A minibinder against a MalT-like TPR domain protein

The target, a MalT-like TPR region domain-containing protein from unclassified Elusimicrobiota: MKKCLEEKDSYIEGRISESHARRKNSFSTWLKYAEFKLLKGSYALSASGFLNAGIAIEKTNPSIALKTYRKGFEACIKGGLVESAIFLVSRMASLLERRKKFLSASKVYIKMADFCESRSMFFLAADSAEHAAELMRAAGKDISNYQRPAELWLKNADYWAGQKNKADEAWSRRRAALYMEYISK

The starting 64-residue binder: MSAKLQKKLSDLGIEVAEELREAMENNPPEEAEKKAEKIFKKASKKFKEIIEDYKKEVKKAAEE

Folding the sequences together gives this model.
């Protein structure tokens, strides 16, 4: 009798726990996980937790999702995690652009460009800086920001020159020249 | 970044997030973290492929 009742109670608790796990695949559960892993220095798991938390809350509260993605990006910086950082930045930028927050989105792309540059990923750095400049123009800002993508395309060209890849070097130098021309006008 | 590249990278991030969630729900913590390492390694390979494909697309578009 008692053993049978305990098994039934355990089964019910398992069903309730499974139900809570589905609801607990939620913003608060992922946020607590991510913050715990951040404290432990497990930056990859922390960043993935912040990504999951942001996804879970994005439709309900985009502002909280943005703050959550930013925490994930900061964790990626601490861990030197380029791929994870790009996932977080992509979510942030996409959400900001959909909400027509073009200046804020441009700032996110500038941060991505700086991070990619610090990791010698010059193609992505230059591409991100281009997009930031386009978003600043869409926001009505006067821009000599084409200097940044021009500089980064030149760094990309130098990278490919060092790899003895003349085609990619030449392409990158032509793209840099395009932006330098915009600046001189 | 093009909207297409942004979508591909965002979708990869969602895939990673979903696989990590599954690993955590179905495994003890130590095994879940080992699976997470495999998930991240696979994602890194897919990331590199997405970037290389994007580079080719950008260069083709510039040539018209």
């Amino acid at each position: 009798m008692k053993k049978c009742l305990e098994e039934k109670d355990s089964y019910i608790e398992g069903r309730i726990s499974e139900s809570h796990a589905r609801r607990k695949n939620s913003f608060s559960t992922w946020l607590k996980y991510a913050e715990f892993k951040l404290l432990k220095g497990s930056y990859a798991l922390s960043a993935s937790g912040f990504l999951n938390a942001g996804i879970a809350i994005e439709k309900t509260n985009p502002s909280i999702a943005l703050k959550t993605y930013r925490k994930g990006f900061e964790a990626c910086i601490k861990g030197g995690l380029v791929e994870s950082a790009i996932f977080l930045v992509s979510r942030m930028a996409s959400l900001l652009e959909r909400r027509k927050k073009f200046l804020s989105a441009s700032k996110v792309y500038i941060k991505m460009a700086d991070f990619c540059e610090s990791r010698s990923m010059f193609f992505l750095a230059a591409d991100s800086a281009e997009h930031a400049a386009e978003l600043m123009r869409a926001a009505g800002k006067d821009i000599s920001n084409y200097q940044r993508p021009a500089e980064l395309w030149l760094k990309n060209a130098d990278y490919w020159a060092g790899q003895k890849n003349k085609a990619d070097e030449a392409w990158s130098r032509r793209r840099a020249a395009l932006y330098m021309e915009y600046i001189s006008k | 970044m093009s909207a297409k590249l942004q979508k591909k990278l965002s979708d990869l991030g969602i895939e990673v997030a979903e696989e990590l969630r599954e690993a955590m729900e179905n495994n003890p913590p130590e095994e879940a973290e080992k699976k997470a390492e495999k998930i991240f390694k696979k994602a890194s390979k897919k990331f590199k492929e997405i970037i290389e494909d994007y580079k080719k697309e950008v260069k083709k578009a510039a040539e018209e």

The site lay across the target's helices. The binder's first helix met target residues including Trp30, Tyr33, Ser48, Phe87 and Arg91, while its second ran from the target's Lys37 past Glu83 and Phe123 to Trp171. All structures and binding outcomes here were computed, not measured. Each step applied substitutions to the incumbent, the best design so far.

Step 1. Following Lys59Ala, the binder was predicted to bind more weakly. In the second helix, Lys59 had formed a salt bridge with the target's Asp168 and lain against Trp171. Alanine was probably too short to reach this patch, although the variant could not be placed reliably. The starting design stayed.

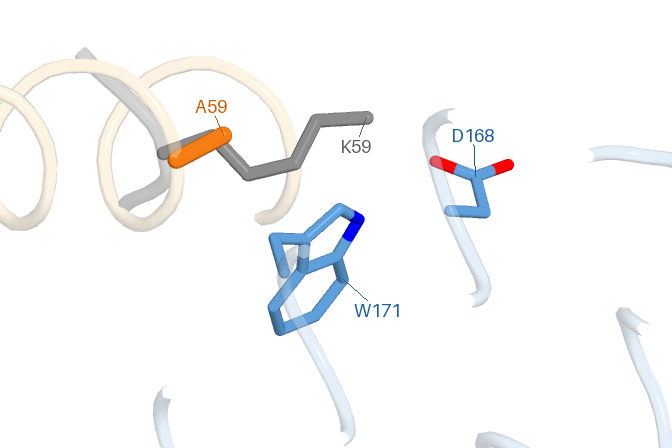
Lys59Ala near target Asp168 and Trp171, with the old side chain gray, the new one orange and target residues blue. Here and below, any dashes link polar atoms that lie close in one sampled model; the text goes by what most predictions agree on, which may be fewer bonds.

Step 2. The Ala17Ser/Arg21Phe/Glu25Asp/Phe47Gln variant bound less tightly than the incumbent in the prediction and was dropped. Ala17 had rested on the target's Leu51, Arg21 on Asn25 and Trp30, and Phe47 on Glu83, Ile86 and Met121; Glu25 was peripheral. Polar groups at positions 17 and 47 may have suited their largely greasy neighbors poorly, but no dependable pose emerged to check this.

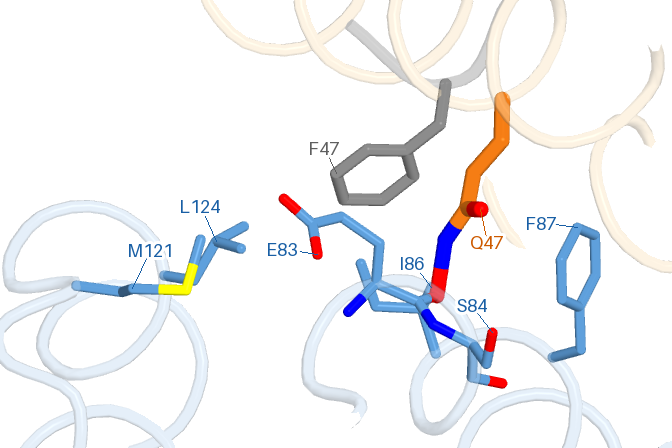
Phe47Gln among target Glu83, Ile86, Phe87, Met121 and Leu124.

Step 3. For Gln6Met/Leu9Glu/Val16Asp/Glu33Leu, predicted binding was sharply down, and the incumbent stood. The substitutions removed Gln6's hydrogen bond to the target's Tyr109 and Glu33's salt bridge with Lys37. They also put acids where Leu9 and Val16 had grazed the target's Phe87. Burying charge beside a hydrophobic surface is costly, a plausible cause here, though the new pose was uncertain.

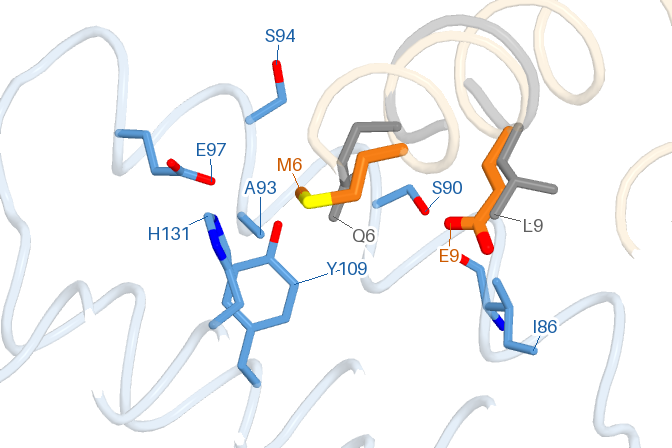
Gln6Met/Leu9Glu laid onto the earlier design's pose, near target Ile86, Ser90 and Tyr109.

Step 4. Leu20Phe was predicted to strengthen binding greatly and became the incumbent. In the first helix, leucine had packed only against the target's Ser48, whereas phenylalanine also reached Trp30, Tyr33 and Leu45. The larger ring apparently filled an aromatic, hydrophobic pocket that leucine had left partly empty. The binder's Glu33 also gained a hydrogen bond to the target's Tyr33.

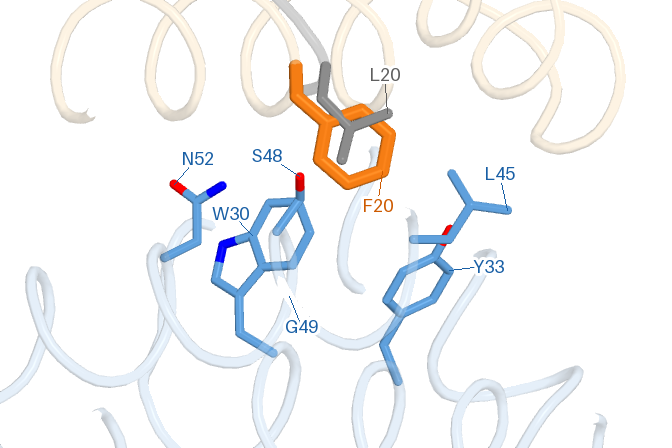
Leu20Phe beside target Trp30, Tyr33, Leu45 and Ser48.

Step 5. The Ser2Leu/Leu5Arg/Met24Gln/Val58Tyr change was about neutral for predicted binding and was not kept. Leu2 reached the target's His131 and Glu134, Arg5 paired with Asp127 and Glu130, and Gln24 added a hydrogen bond to Tyr33. Where Val58 had touched Trp171, tyrosine spread across Phe123, Trp153 and Arg175 too. These gains may have been offset, since the binder's Glu33 lost its hydrogen bond and Lys59 its salt bridge.

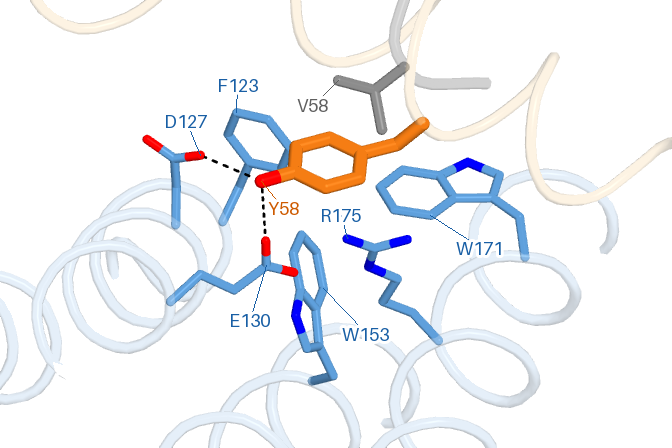
Val58Tyr among target Phe123, Asp127, Trp153, Trp171 and Arg175.

Step 6. With Met1Asp/Ile14Gln/Phe40Ile/Lys59Asp, computed binding held, and the incumbent remained. Asp1 made no lasting contact, and Gln14 hydrogen-bonded to the target's Arg91 where isoleucine had packed. Ile40 gave up most of phenylalanine's hold on the target's Ala44, Leu45 and Ser48. Asp59 exchanged the Asp168 salt bridge for one with Arg174 and hydrogen-bonded to Trp171, suggesting that this position could use either charge.

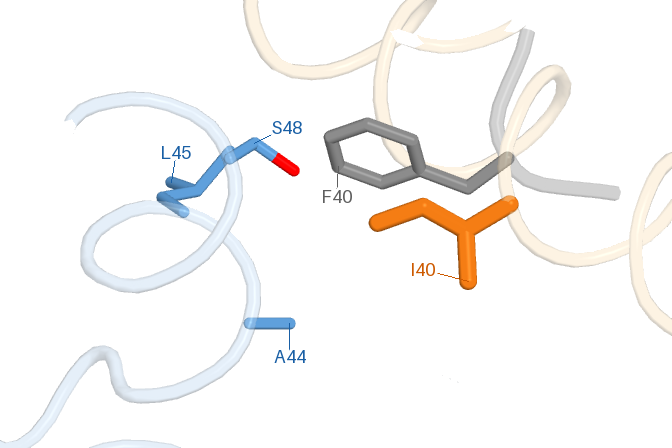
Phe40Ile opposite target Ala44, Leu45 and Ser48.

Step 7. Following Pro28Ser/Ala36His/Tyr54Arg, the binder was expected to bind more strongly, and all three were carried forward. Loop position 28 stayed clear of the target. Unlike the small alanine, His36 covered the target's Ala44, Leu45 and Ser48, taking over from Phe40, and hydrogen-bonded to Ser48. Arg54 kept tyrosine's contact with Phe123 and turned its hydrogen bond to Asp127 into a salt bridge, despite the like charge of target Arg175 nearby. Either interface substitution could have contributed.

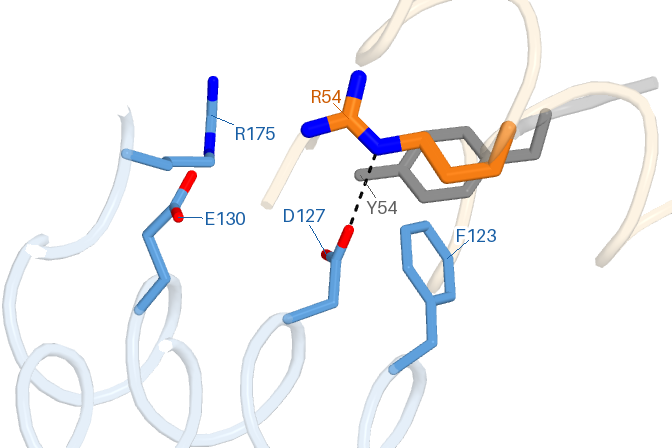
Tyr54Arg near target Phe123, Asp127, Glu130 and Arg175.

Step 8. The Gln6Lys/Leu9Met/Lys55Arg/Ala62Thr variant bound more tightly in the prediction and became the incumbent. Lys6 left the target's Tyr109 for Ser90 and a salt bridge with Glu97, while Met9 settled on Ile86, which leucine had only brushed. Arg55 retained Phe123 and added Trp171 and a salt bridge with Asp168. Thr62 kept a backbone hydrogen bond to Arg174, packed against Trp171 and hydrogen-bonded to Arg175. Better charge pairing and closer packing probably shared the credit.

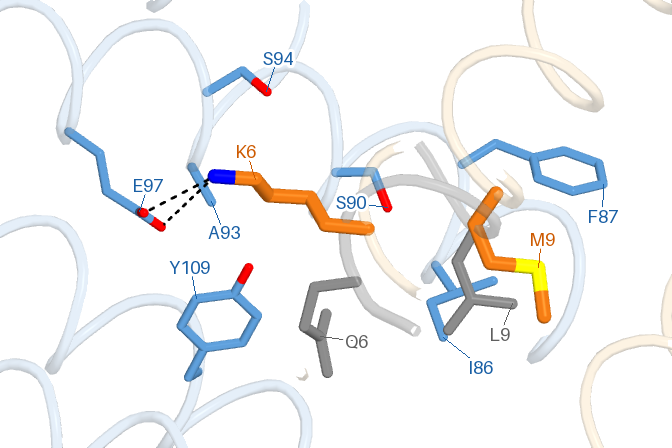
Gln6Lys/Leu9Met beside target Ile86, Ser90, Glu97 and Tyr109.

Step 9. For Ser10Glu, predicted binding was flat, so serine stayed. It had hydrogen-bonded to the target's Arg91; glutamate formed a salt bridge there, touched Ser90 and hydrogen-bonded to Ser94. The richer contacts did not explain the result, though the cost of stripping water from a charge can cancel the benefit of pairing it.

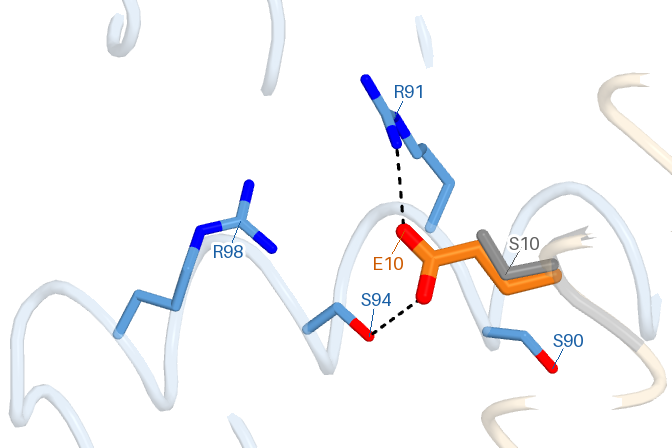
Ser10Glu near target Ser90, Arg91, Ser94 and Arg98.

Step 10. Met9Phe/Phe20Gln/Arg55Tyr was predicted to weaken binding greatly and was set aside. Phe9 still lay on the target's Ile86, and Tyr55 traded the Asp168 salt bridge for hydrogen bonds to Trp160, Asp168 and Trp171. Gln20 hydrogen-bonded to Ser48 but abandoned Trp30, Tyr33 and Leu45. Given step 4, emptying that pocket was the likeliest cause.

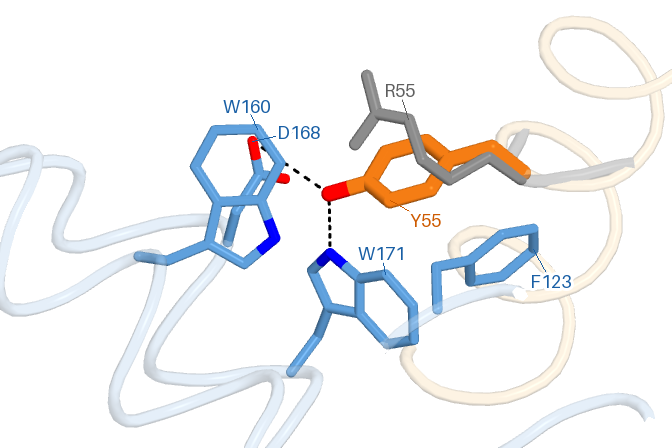
Arg55Tyr among target Phe123, Trp160, Asp168 and Trp171.

Step 11. The Met9Glu/Arg21Gln/Glu33Val/Arg54Gln change hurt modelled binding badly and was discarded. Glu9 left the target's Ile86 for a hydrogen bond to Ser90, while Gln21 stayed on Trp30. Val33 lost the polar links to target Tyr33 and Lys37, and Gln54 held Asp127 by only a hydrogen bond. The pose moved, and the binder's Met1 lost its contacts. As in step 3, an acid at position 9 coincided with loss of Glu33, so their effects could not be separated.

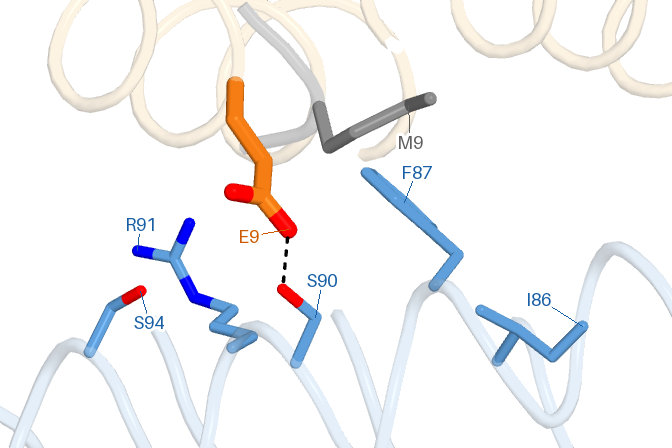
Met9Glu near target Ile86, Phe87, Ser90 and Arg91.

Step 12. With Lys6Arg/Glu33Ala/Arg55Tyr/Val58Phe, predicted binding worsened, and the incumbent stayed. Arg6 moved from the target's Glu97 to Tyr109 and His131, Ala33 kept only Leu45, and Tyr55 gained Trp160 but lost Asp168. Phe58 touched the same residues that valine now did. The salt bridges surrendered at positions 6, 33 and 55 may explain the decline, even though Lys59 recovered its bridge to Asp168.

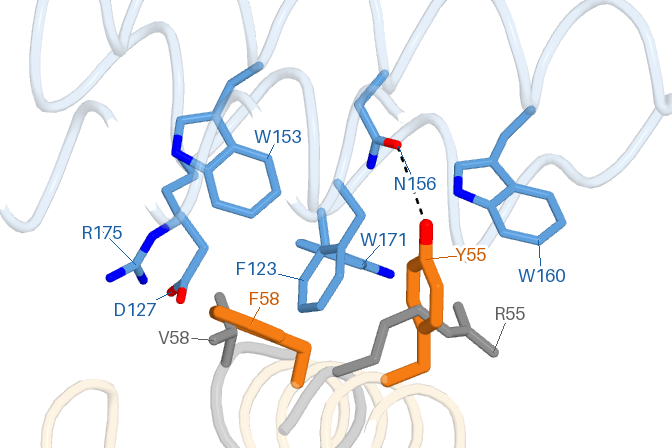
Val58Phe/Arg55Tyr among target Phe123, Trp153, Trp160 and Trp171.

Step 13. Following Val16Ser/Ser44Pro/Ile51Thr, the binder was predicted to bind far more weakly, and none was retained. Val16 had skimmed the target's Phe87, Ser44 had hydrogen-bonded to Glu83, and Ile51 had packed against Phe123 and Leu124. Proline could have disrupted the second helix, while serine and threonine offered less hydrophobic surface. Without a trustworthy pose, these remained inferences.

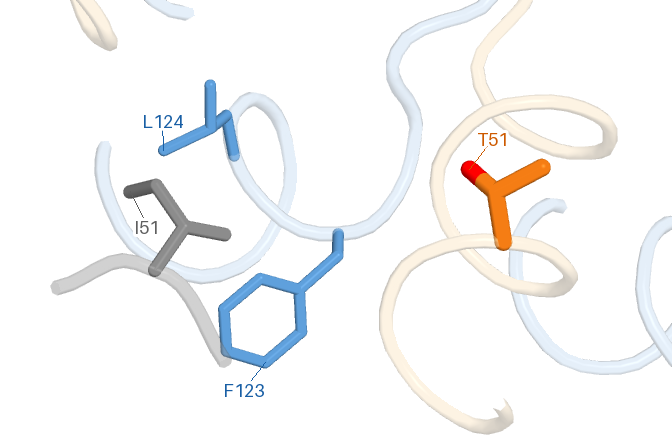
Ile51Thr laid onto the earlier design's pose, beside target Phe123 and Leu124.

Step 14. The Lys6Tyr/Glu18Tyr/Glu25Ile/Arg54Ala variant bound about as tightly as the incumbent in the prediction and did not replace it. Tyr6 exchanged the Glu97 salt bridge for packing on the target's Ile86, Tyr109 and His131 and a hydrogen bond to Ser128. Tyr18 reached Ile55, and Ile25 remained marginal. Ala54 kept Phe123 but lost Asp127. Either those salt bridges mattered little or the new aromatic packing compensated.

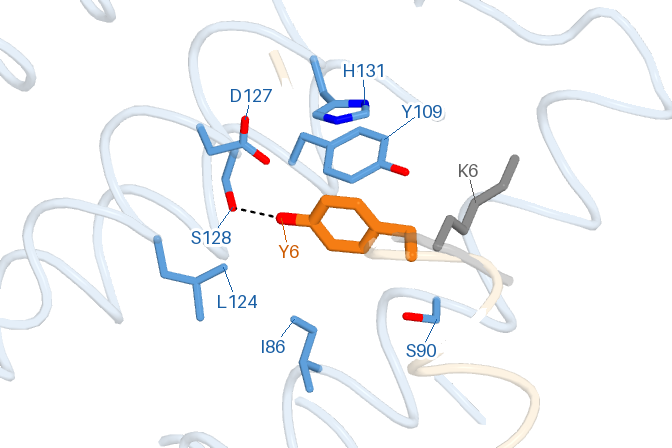
Lys6Tyr among target Ile86, Ser90, Tyr109, Ser128 and His131.

Step 15. For Phe47Tyr/Arg54Lys/Lys59Asn/Glu64Pro, predicted binding was down, and the incumbent stood. Tyr47 kept the target's Glu83 and Ile86 but lost Leu124, and Lys54 did not pair with Asp127. Asn59 remained on Trp171, and the terminal Pro64 leaned on Arg174. Since step 14 had tolerated losing the Asp127 bridge, a hydroxyl in the hydrophobic setting of position 47 was a reasonable suspect, though it was not tested alone.

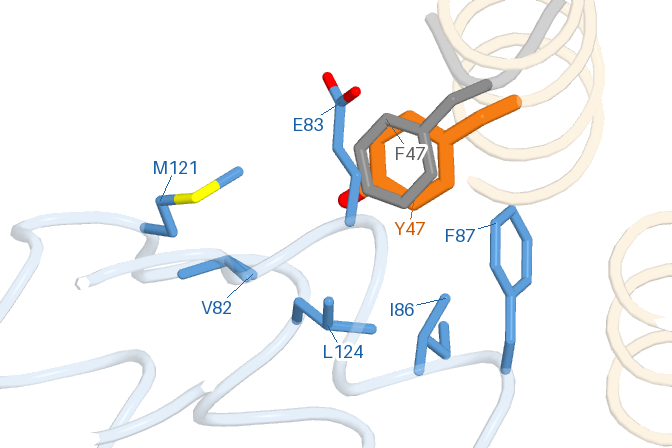
Phe47Tyr among target Val82, Glu83, Ile86, Met121 and Leu124.

The best design came from step 8, combining the substitutions of steps 4, 7 and 8. It had a confidently modelled interface and was predicted to bind far more strongly than the start.

Its sequence: MSAKLKKKMSDLGIEVAEEFREAMENNSPEEAEKKHEKIFKKASKKFKEIIEDRRKEVKKATEE

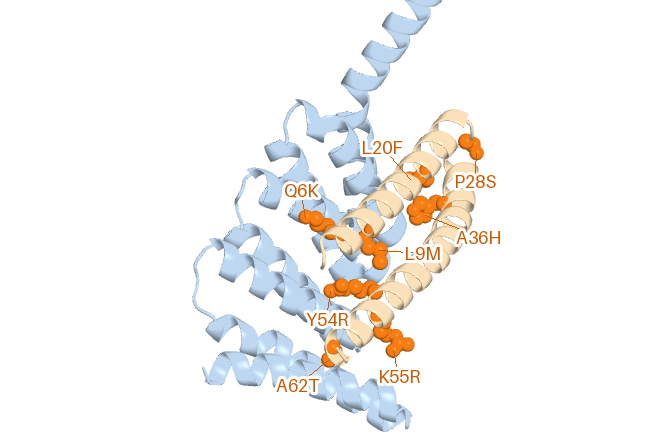
The final complex, with the target pale blue, the binder pale orange and side chains that differ from the start as orange spheres.

The predictions most clearly favored an aromatic ring at binder position 20, against target Trp30, Tyr33 and Leu45. On evidence from grouped substitutions, they also favored hydrophobic residues along the middle of the site: Met9 and Phe47 on target Ile86, and Ile51 on Phe123 and Leu124. His36 suited the partly polar patch at target Ser48, while Val58, Thr62 and a side chain larger than alanine at position 59 covered target Trp171.

Around this packing, the predictions favored Glu33 opposite target Lys37 and Arg55 opposite Asp168. Lys6 and Arg54 paired with target Glu97 and Asp127, but appeared replaceable. Variants with an acid at position 9, polar residues at 16, 20, 47 or 51, no glutamate at 33, tyrosine at 55 or proline at 44 all fared worse in the models, though always alongside other substitutions. Added bulk at 58 and an extra salt bridge at 10 brought no evident predicted gain.